Client: The target is a DUF3168 domain-containing protein from Nocardiaceae.

Target sequence: MKARRLPADHVVPVKEFLVAQLAADTSDASAGQNLPDGWGPSSAPAVVVESDPGSVDEWPVYTGEQIRITVYAAGRTQARALTARCMGWLLALRVPGVGIRPGTGILVDRDPDTRGFIAGFTVRSRARTQSF

Starting minibinder: NPQLDRLQRWAADLQRRLDEWQRLQRRSRGASREKRQRIADEIFFLMFELGVAQNRVARLQRRLAREARQ

Backbone model:
């Protein structure tokens, strides 16, 4: 009998990992799955973790995703620096439950909606499916 | 909703720019490796930003739809 499998959740473990790293770094930045409502340049920096469609080539054991890390901050240098720290943590340290490999380099640009800055990169993630 | 309008215009502008750069890429297959790499880099970063904008549009649309049902 074949066991039913759920695709892995890649976003929550990565977000929780970044929350922990930001706290350990005594950062005032938040990490979440969405930009906080009402965010603007007077707000603390925000790290947003999202996924793009991934791969099921290793089904039923693993799924793969492309994880997008987007940082909002008031300044260009601030946004880039926080983004670089997030990249360094994700690529150097173990993220519980998720394998992380390099994706892209860092983009920095002005956010036309909030008047702050956006910086970001992607990583490739791999995680084990779960029975249900 | 003024925020939704701004986000939609941003996404539309990114899509237009992406289309233009993709056309340039097709015309530049004979260009130097360095030029082809610069074009590929720009396309990638436009795709990244477009993804961000589209996700923000979708999130706001879902919120406004929930609010309209209440």
């Amino acid at each position: 009998m074949k066991a039913r499998r759920l695709p892995a959740d890649h976003v929550v473990p990565v977000k929780e990992f970044l929350v922990a790293q930001l706290a350990a770094d005594t950062s005032d930045a938040s990490a979440g799955q969405n930009l906080p409502d009402g965010w603007g340049p007077s707000s603390a920096p925000a790290v947003v973790v999202e996924s793009d469609p991934g791969s099921v080539d290793e089904w039923p054991v693993y799924t793969g995703e492309q994880i997008r890390i987007t940082v909002y901050a008031a300044g260009r240098t601030q946004a880039r620096a926080l983004t670089a720290r997030c990249m360094g943590w994700l690529l150097a340290l173990r993220v519980p439950g998720v394998g992380i490999r390099p994706g892209t380099g860092i983009l920095v640009d002005r956010d036309p909606d909030t008047r702050g800055f956006i910086a970001g990169f992607t990583v490739r993630s791999r995680a084990r499916t779960q029975s249900f | 909703n003024p925020q939704l309008d701004r986000l939609q215009r941003w996404a539309a502008d990114l899509q237009r720019r992406l289309d233009e750069w993709q056309r340039l890429q097709r015309r530049s297959r004979g260009a130097s490796r360095e030029k082809r790499q610069r074009i590929a880099d720009e396309i990638f970063f436009l795709m990244f930003e477009l993804g961000v904008a589209q996700n923000r549009v979708a999130r706001l649309q879902r919120r406004l739809a929930r609010e309209a049902r209440q």

Consultant: All structures and binding outcomes here are computational predictions, not experimental measurements.

Client: Is the binder with L7H and R59S predicted to be better, worse or the same as the starting template?

Consultant: Worse. In the template, L7 rests against target D113, while R59 hydrogen-bonds to target N34 and forms a salt bridge with target D37. Serine probably gives up that charge pairing, but the variant has no reliable pose, and either mutation could be responsible.

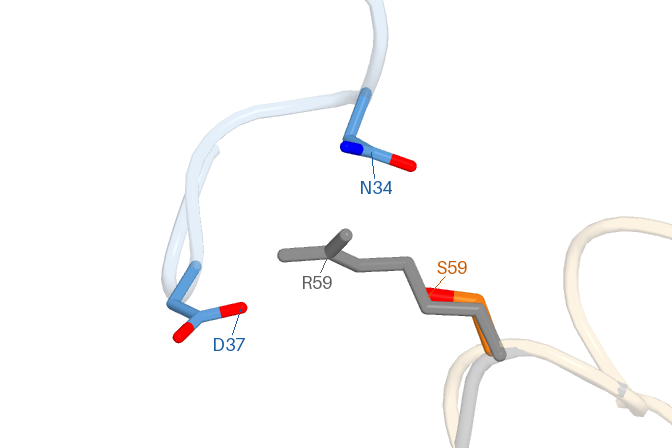
R59S overlaid on the template's pose, with the old side chain gray, the new one orange, and target N34 and D37 blue. Only one of the repeated predictions is pictured each time, with dashes for its possible hydrogen bonds; a bond that most other predictions lack is treated as absent in the text.

Client: Does R56G give better predicted affinity than the template has?

Consultant: No, poorer affinity. R56, on helix 2, lies against target Y72 and forms salt bridges with target D111 and D113. The variant cannot be placed confidently, but glycine has no side chain to offer those aspartates.

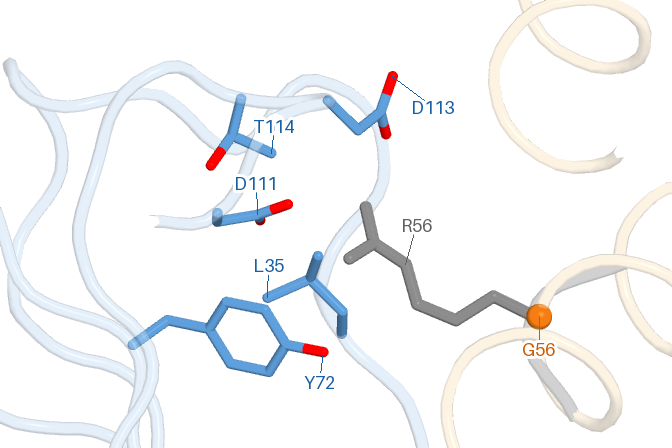
R56G overlaid on the template's pose, near target Y72, D111 and D113.

Client: Is the variant with E49F and R56K expected to bind less well than the template?

Consultant: No, it is predicted to bind far better, and becomes the template. E49 puts a negative charge beside target D109, whereas F49 lies across target L107, V108, D109 and I118, plausibly trading repulsion for hydrophobic packing. K56 keeps both salt bridges but loses target Y72. This round alone cannot separate the mutations.

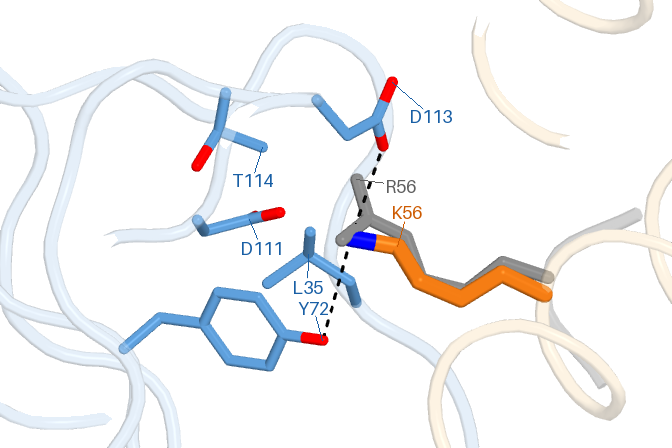
R56K beside target Y72, D111 and D113.

Client: Is F48Q better, worse or the same for modelled binding?

Consultant: Far worse. F48, on helix 2, covers the target's strands at R68, T70, L107, G120, F121 and T122. No dependable pose emerges with glutamine, which is probably too polar and flexible to replace the ring.

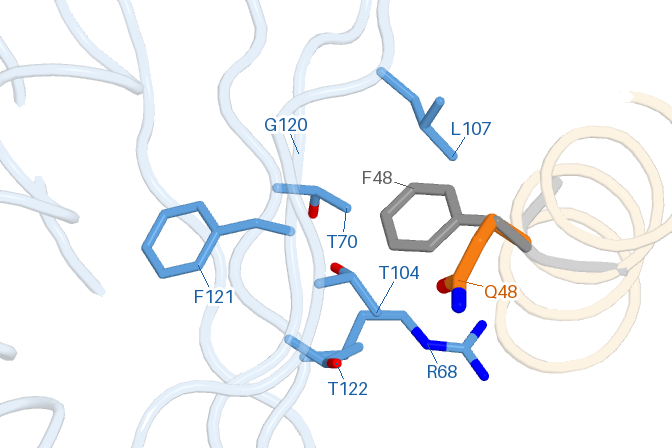
F48Q superimposed on the template's pose, by target R68, L107 and F121.

Client: Does K56R improve predicted affinity?

Consultant: Yes, greatly, and it is carried forward. Both side chains pair with target D111 and D113, but arginine also reaches target Y72, which may explain the gain despite a lost salt bridge between binder R59 and target E50. The template now differs from the start only by E49F, so that mutation accounts for the earlier improvement.

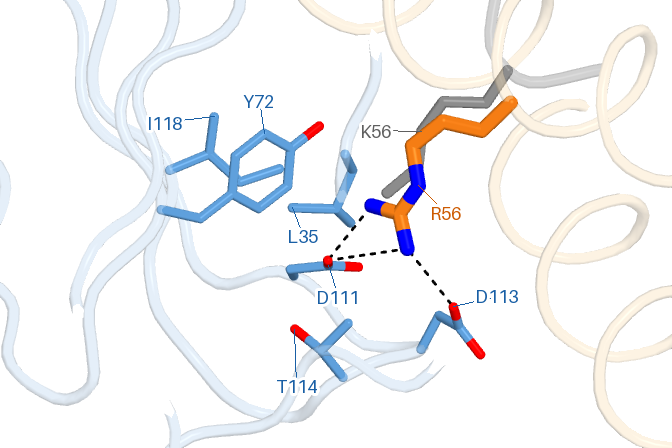
K56R among target Y72, D111 and D113.

Client: Is N55D predicted to bind less well than this template?

Consultant: No, about as well, so N55 stays. Its hydrogen bond to target E50 gives way to an aspartate that pairs with target R68 but sits near the target's acidic E50 and D52. Binder R59 also regains its bridge to E50. Attraction and repulsion may roughly cancel.

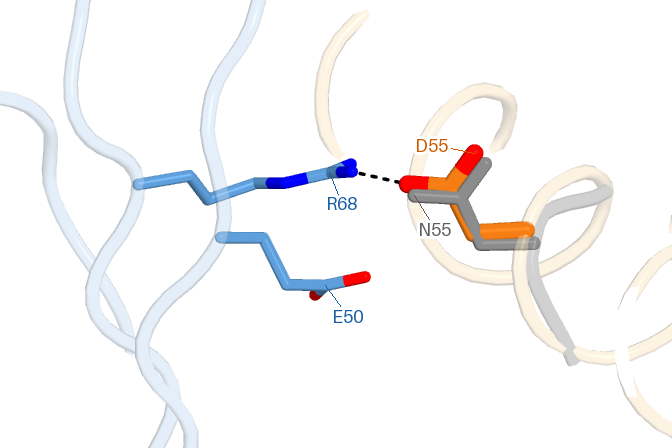
N55D with target E50 and R68.

Client: How does F44W compare in predicted binding: better, worse or the same?

Consultant: About the same, and it is not kept. F44, on helix 2, touches target T104 and L107. Tryptophan extends to target T122 as well, but extra surface here seems to bring little.

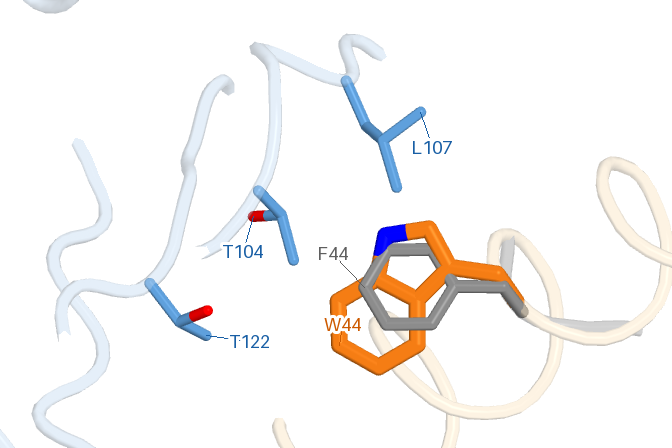
F44W near target T104, L107 and T122.

Client: Does L7N give better computed affinity?

Consultant: No, far poorer. Like leucine, asparagine at this helix 1 position contacts target D113, and it even adds a hydrogen bond. However, binder W10 loses target I118, and binder R56 loses target Y72. Leucine may help hold those side chains in place.

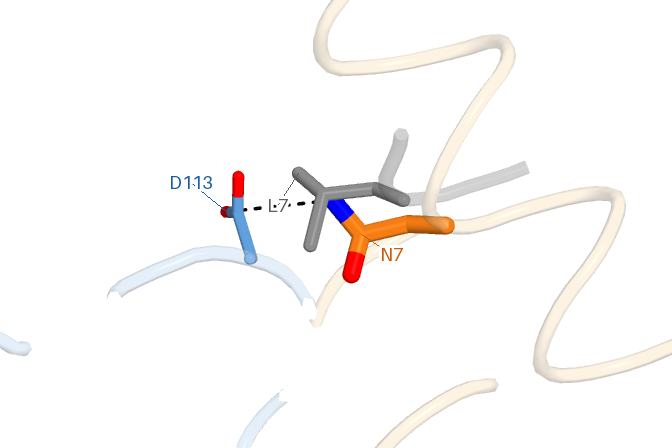
L7N beside target D113.

Client: Does V52D weaken predicted binding?

Consultant: Yes, by a lot. Binder V52, on helix 2, leans on target R68. Aspartate gains a hydrogen bond to target Y72 but brings its charge close to target E50, and binder F48 loses target T70. Repulsion and the cost of burying a charge probably outweigh the new bond.

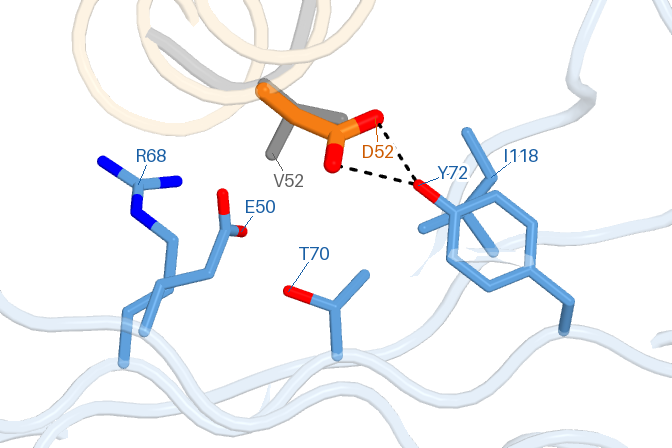
V52D among target E50, R68 and Y72.

Client: With W10N and F48V together, is modelled binding better, worse or the same?

Consultant: Far worse. W10, on helix 1, sits against target P112 and I118, while F48 spans the strands. Both large rings become small side chains, and the variant has no trustworthy pose. Lost packing is a likely cause, though this round cannot apportion it.

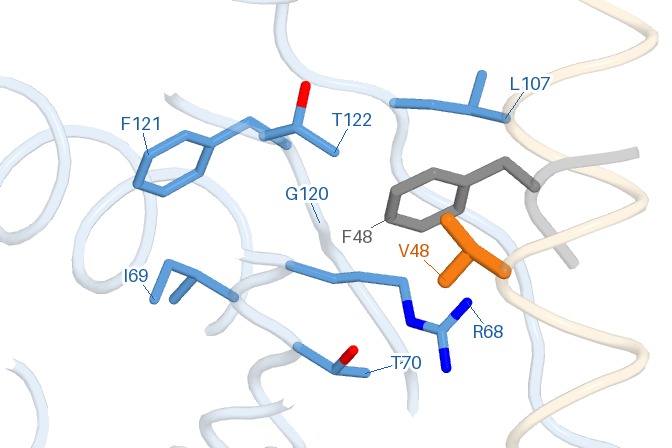
F48V with target R68, T70, L107 and F121.

Client: Does F48Y raise the expected affinity?

Consultant: No, it lowers it. Tyrosine retains most of phenylalanine's packing and adds hydrogen bonds to target T70 and the backbone of target I69 and F121. The contacts do not explain the loss; perhaps stripping water from the hydroxyl costs more than those bonds repay.

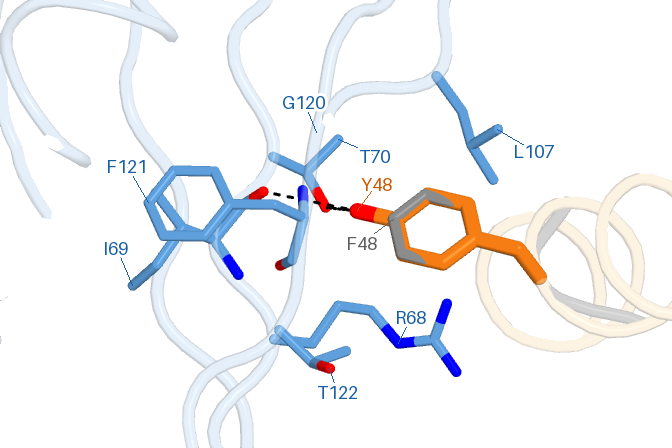
F48Y near target I69, T70 and F121.

Client: Is V52W predicted to bind less well than the template?

Consultant: Yes, far less well. Valine fits against target R68, and tryptophan may simply be too bulky for that space. That remains an inference, since the variant's placement is uncertain.

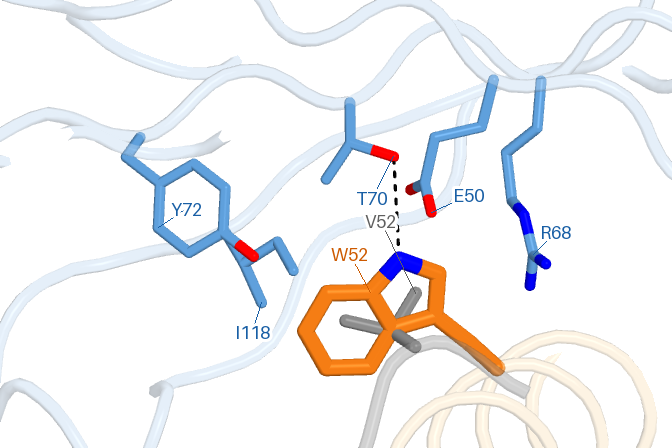
V52W laid onto the template's pose, near target E50, R68 and Y72.

Client: Is Q8E better, worse or the same in the predictions?

Consultant: About the same, so Q8 stays. Neither side chain at this helix 1 position makes lasting contact with the target. Binder R56 picks up a contact with target L35, without evident benefit.

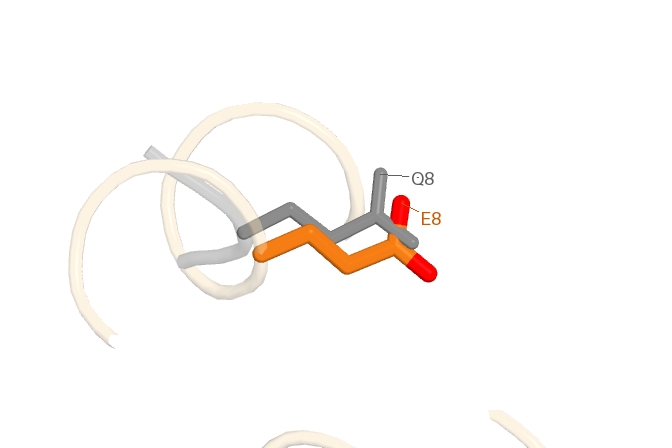
Q8E, with no target residue close enough to draw.

Client: Does F44Q give better predicted affinity than the template has?

Consultant: Yes, better affinity, and it joins the template. Glutamine keeps the contact with target T104 and lets go of target L107, while binder R56 gains target L35. Together with the tryptophan result, this suggests that no ring is needed here, though the contacts do not clearly explain the gain.

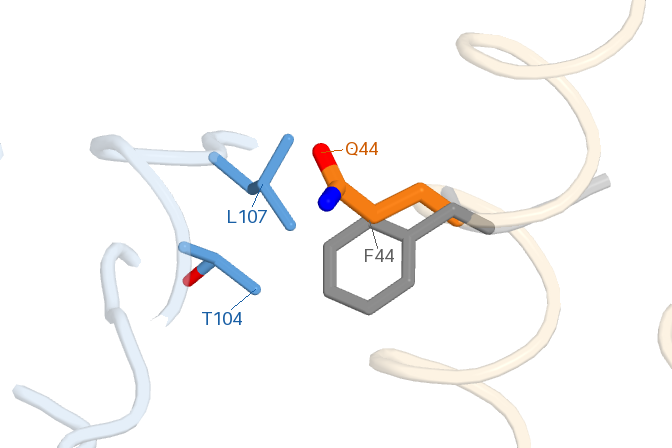
F44Q beside target T104 and L107.

Client: Is R56E expected to bind less well?

Consultant: Yes, far less well. Glutamate still hydrogen-bonds to target Y72, but replaces arginine's salt bridges with a negative charge near target D111 and D113, which probably repel it. Binder F48 also loses target T70, and binder R59 loses its hydrogen bond to target N34.

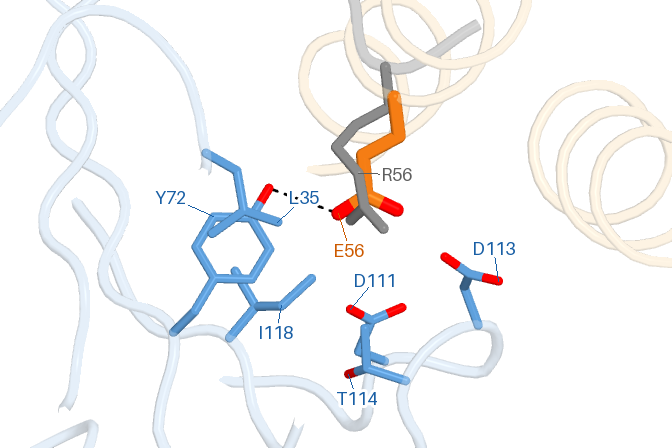
R56E among target Y72, D111 and D113.

Client: Is F48M better, worse or the same for computed binding?

Consultant: Worse. Methionine preserves contact with target R68, L107, G120 and F121, but not T70 or T122. Hydrophobicity alone appears insufficient; the flat ring seems to cover this surface more fully.

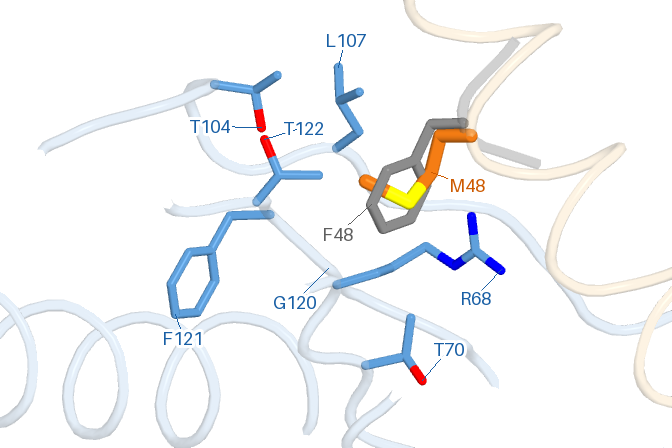
F48M with target R68, T70, L107 and T122.

Client: Do R6F and F45A together improve predicted affinity?

Consultant: No, it is poorer. On helix 1, R6 trades its salt bridge with target D113 for ring contacts with target P112 and D113. On helix 2, F45 covers target L107 and D109, whereas alanine only grazes L107. Binder Q3, F48 and R56 also lose contacts. Either mutation, or both, could be responsible.

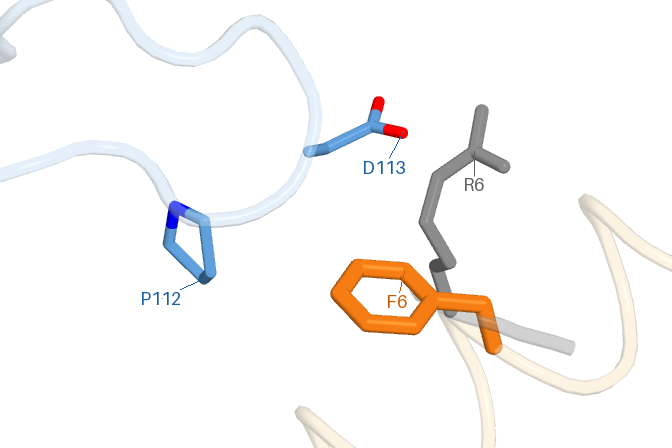
R6F beside target P112 and D113.

Client: Which design comes out best overall?

Consultant: The one carrying E49F and F44Q, which has a confidently modelled interface and is predicted to bind far better than the start.

Its sequence: NPQLDRLQRWAADLQRRLDEWQRLQRRSRGASREKRQRIADEIQFLMFFLGVAQNRVARLQRRLAREARQ

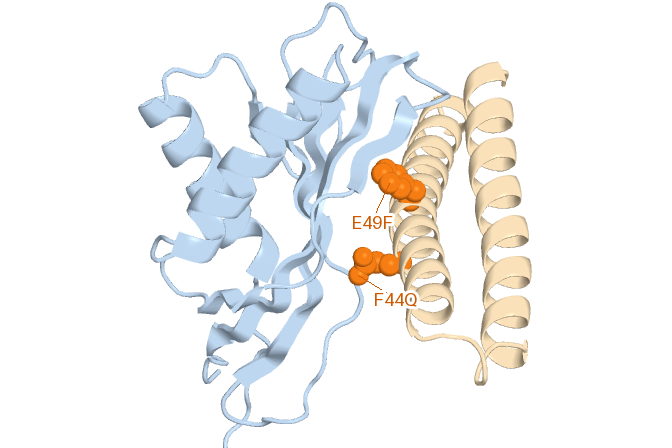
The final complex, with the target pale blue, the binder pale orange, and E49F and F44Q as orange spheres.

Client: What does this target want from a binder?

Consultant: The predictions favor hydrophobic packing on the target's strands and positive charge at its acidic loops. On the binder, that means phenylalanine at 48, ahead of tyrosine, methionine or glutamine, and phenylalanine rather than glutamate at 49, beside target L107 and D109. At 56, arginine does best, pairing with target D111 and D113 while reaching Y72.

They also favor a compact, nonpolar valine at binder position 52, leucine at 7 and glutamine at 44. Binder R6, W10, F45 and R59 look worth keeping, though each is changed only alongside another mutation. Positions 8 and 55 tolerate the acidic replacements tried.

The predictions argue against acids at 49, 52 and 56, against bulk at 52, and against trading a good nonpolar fit for an extra hydrogen bond.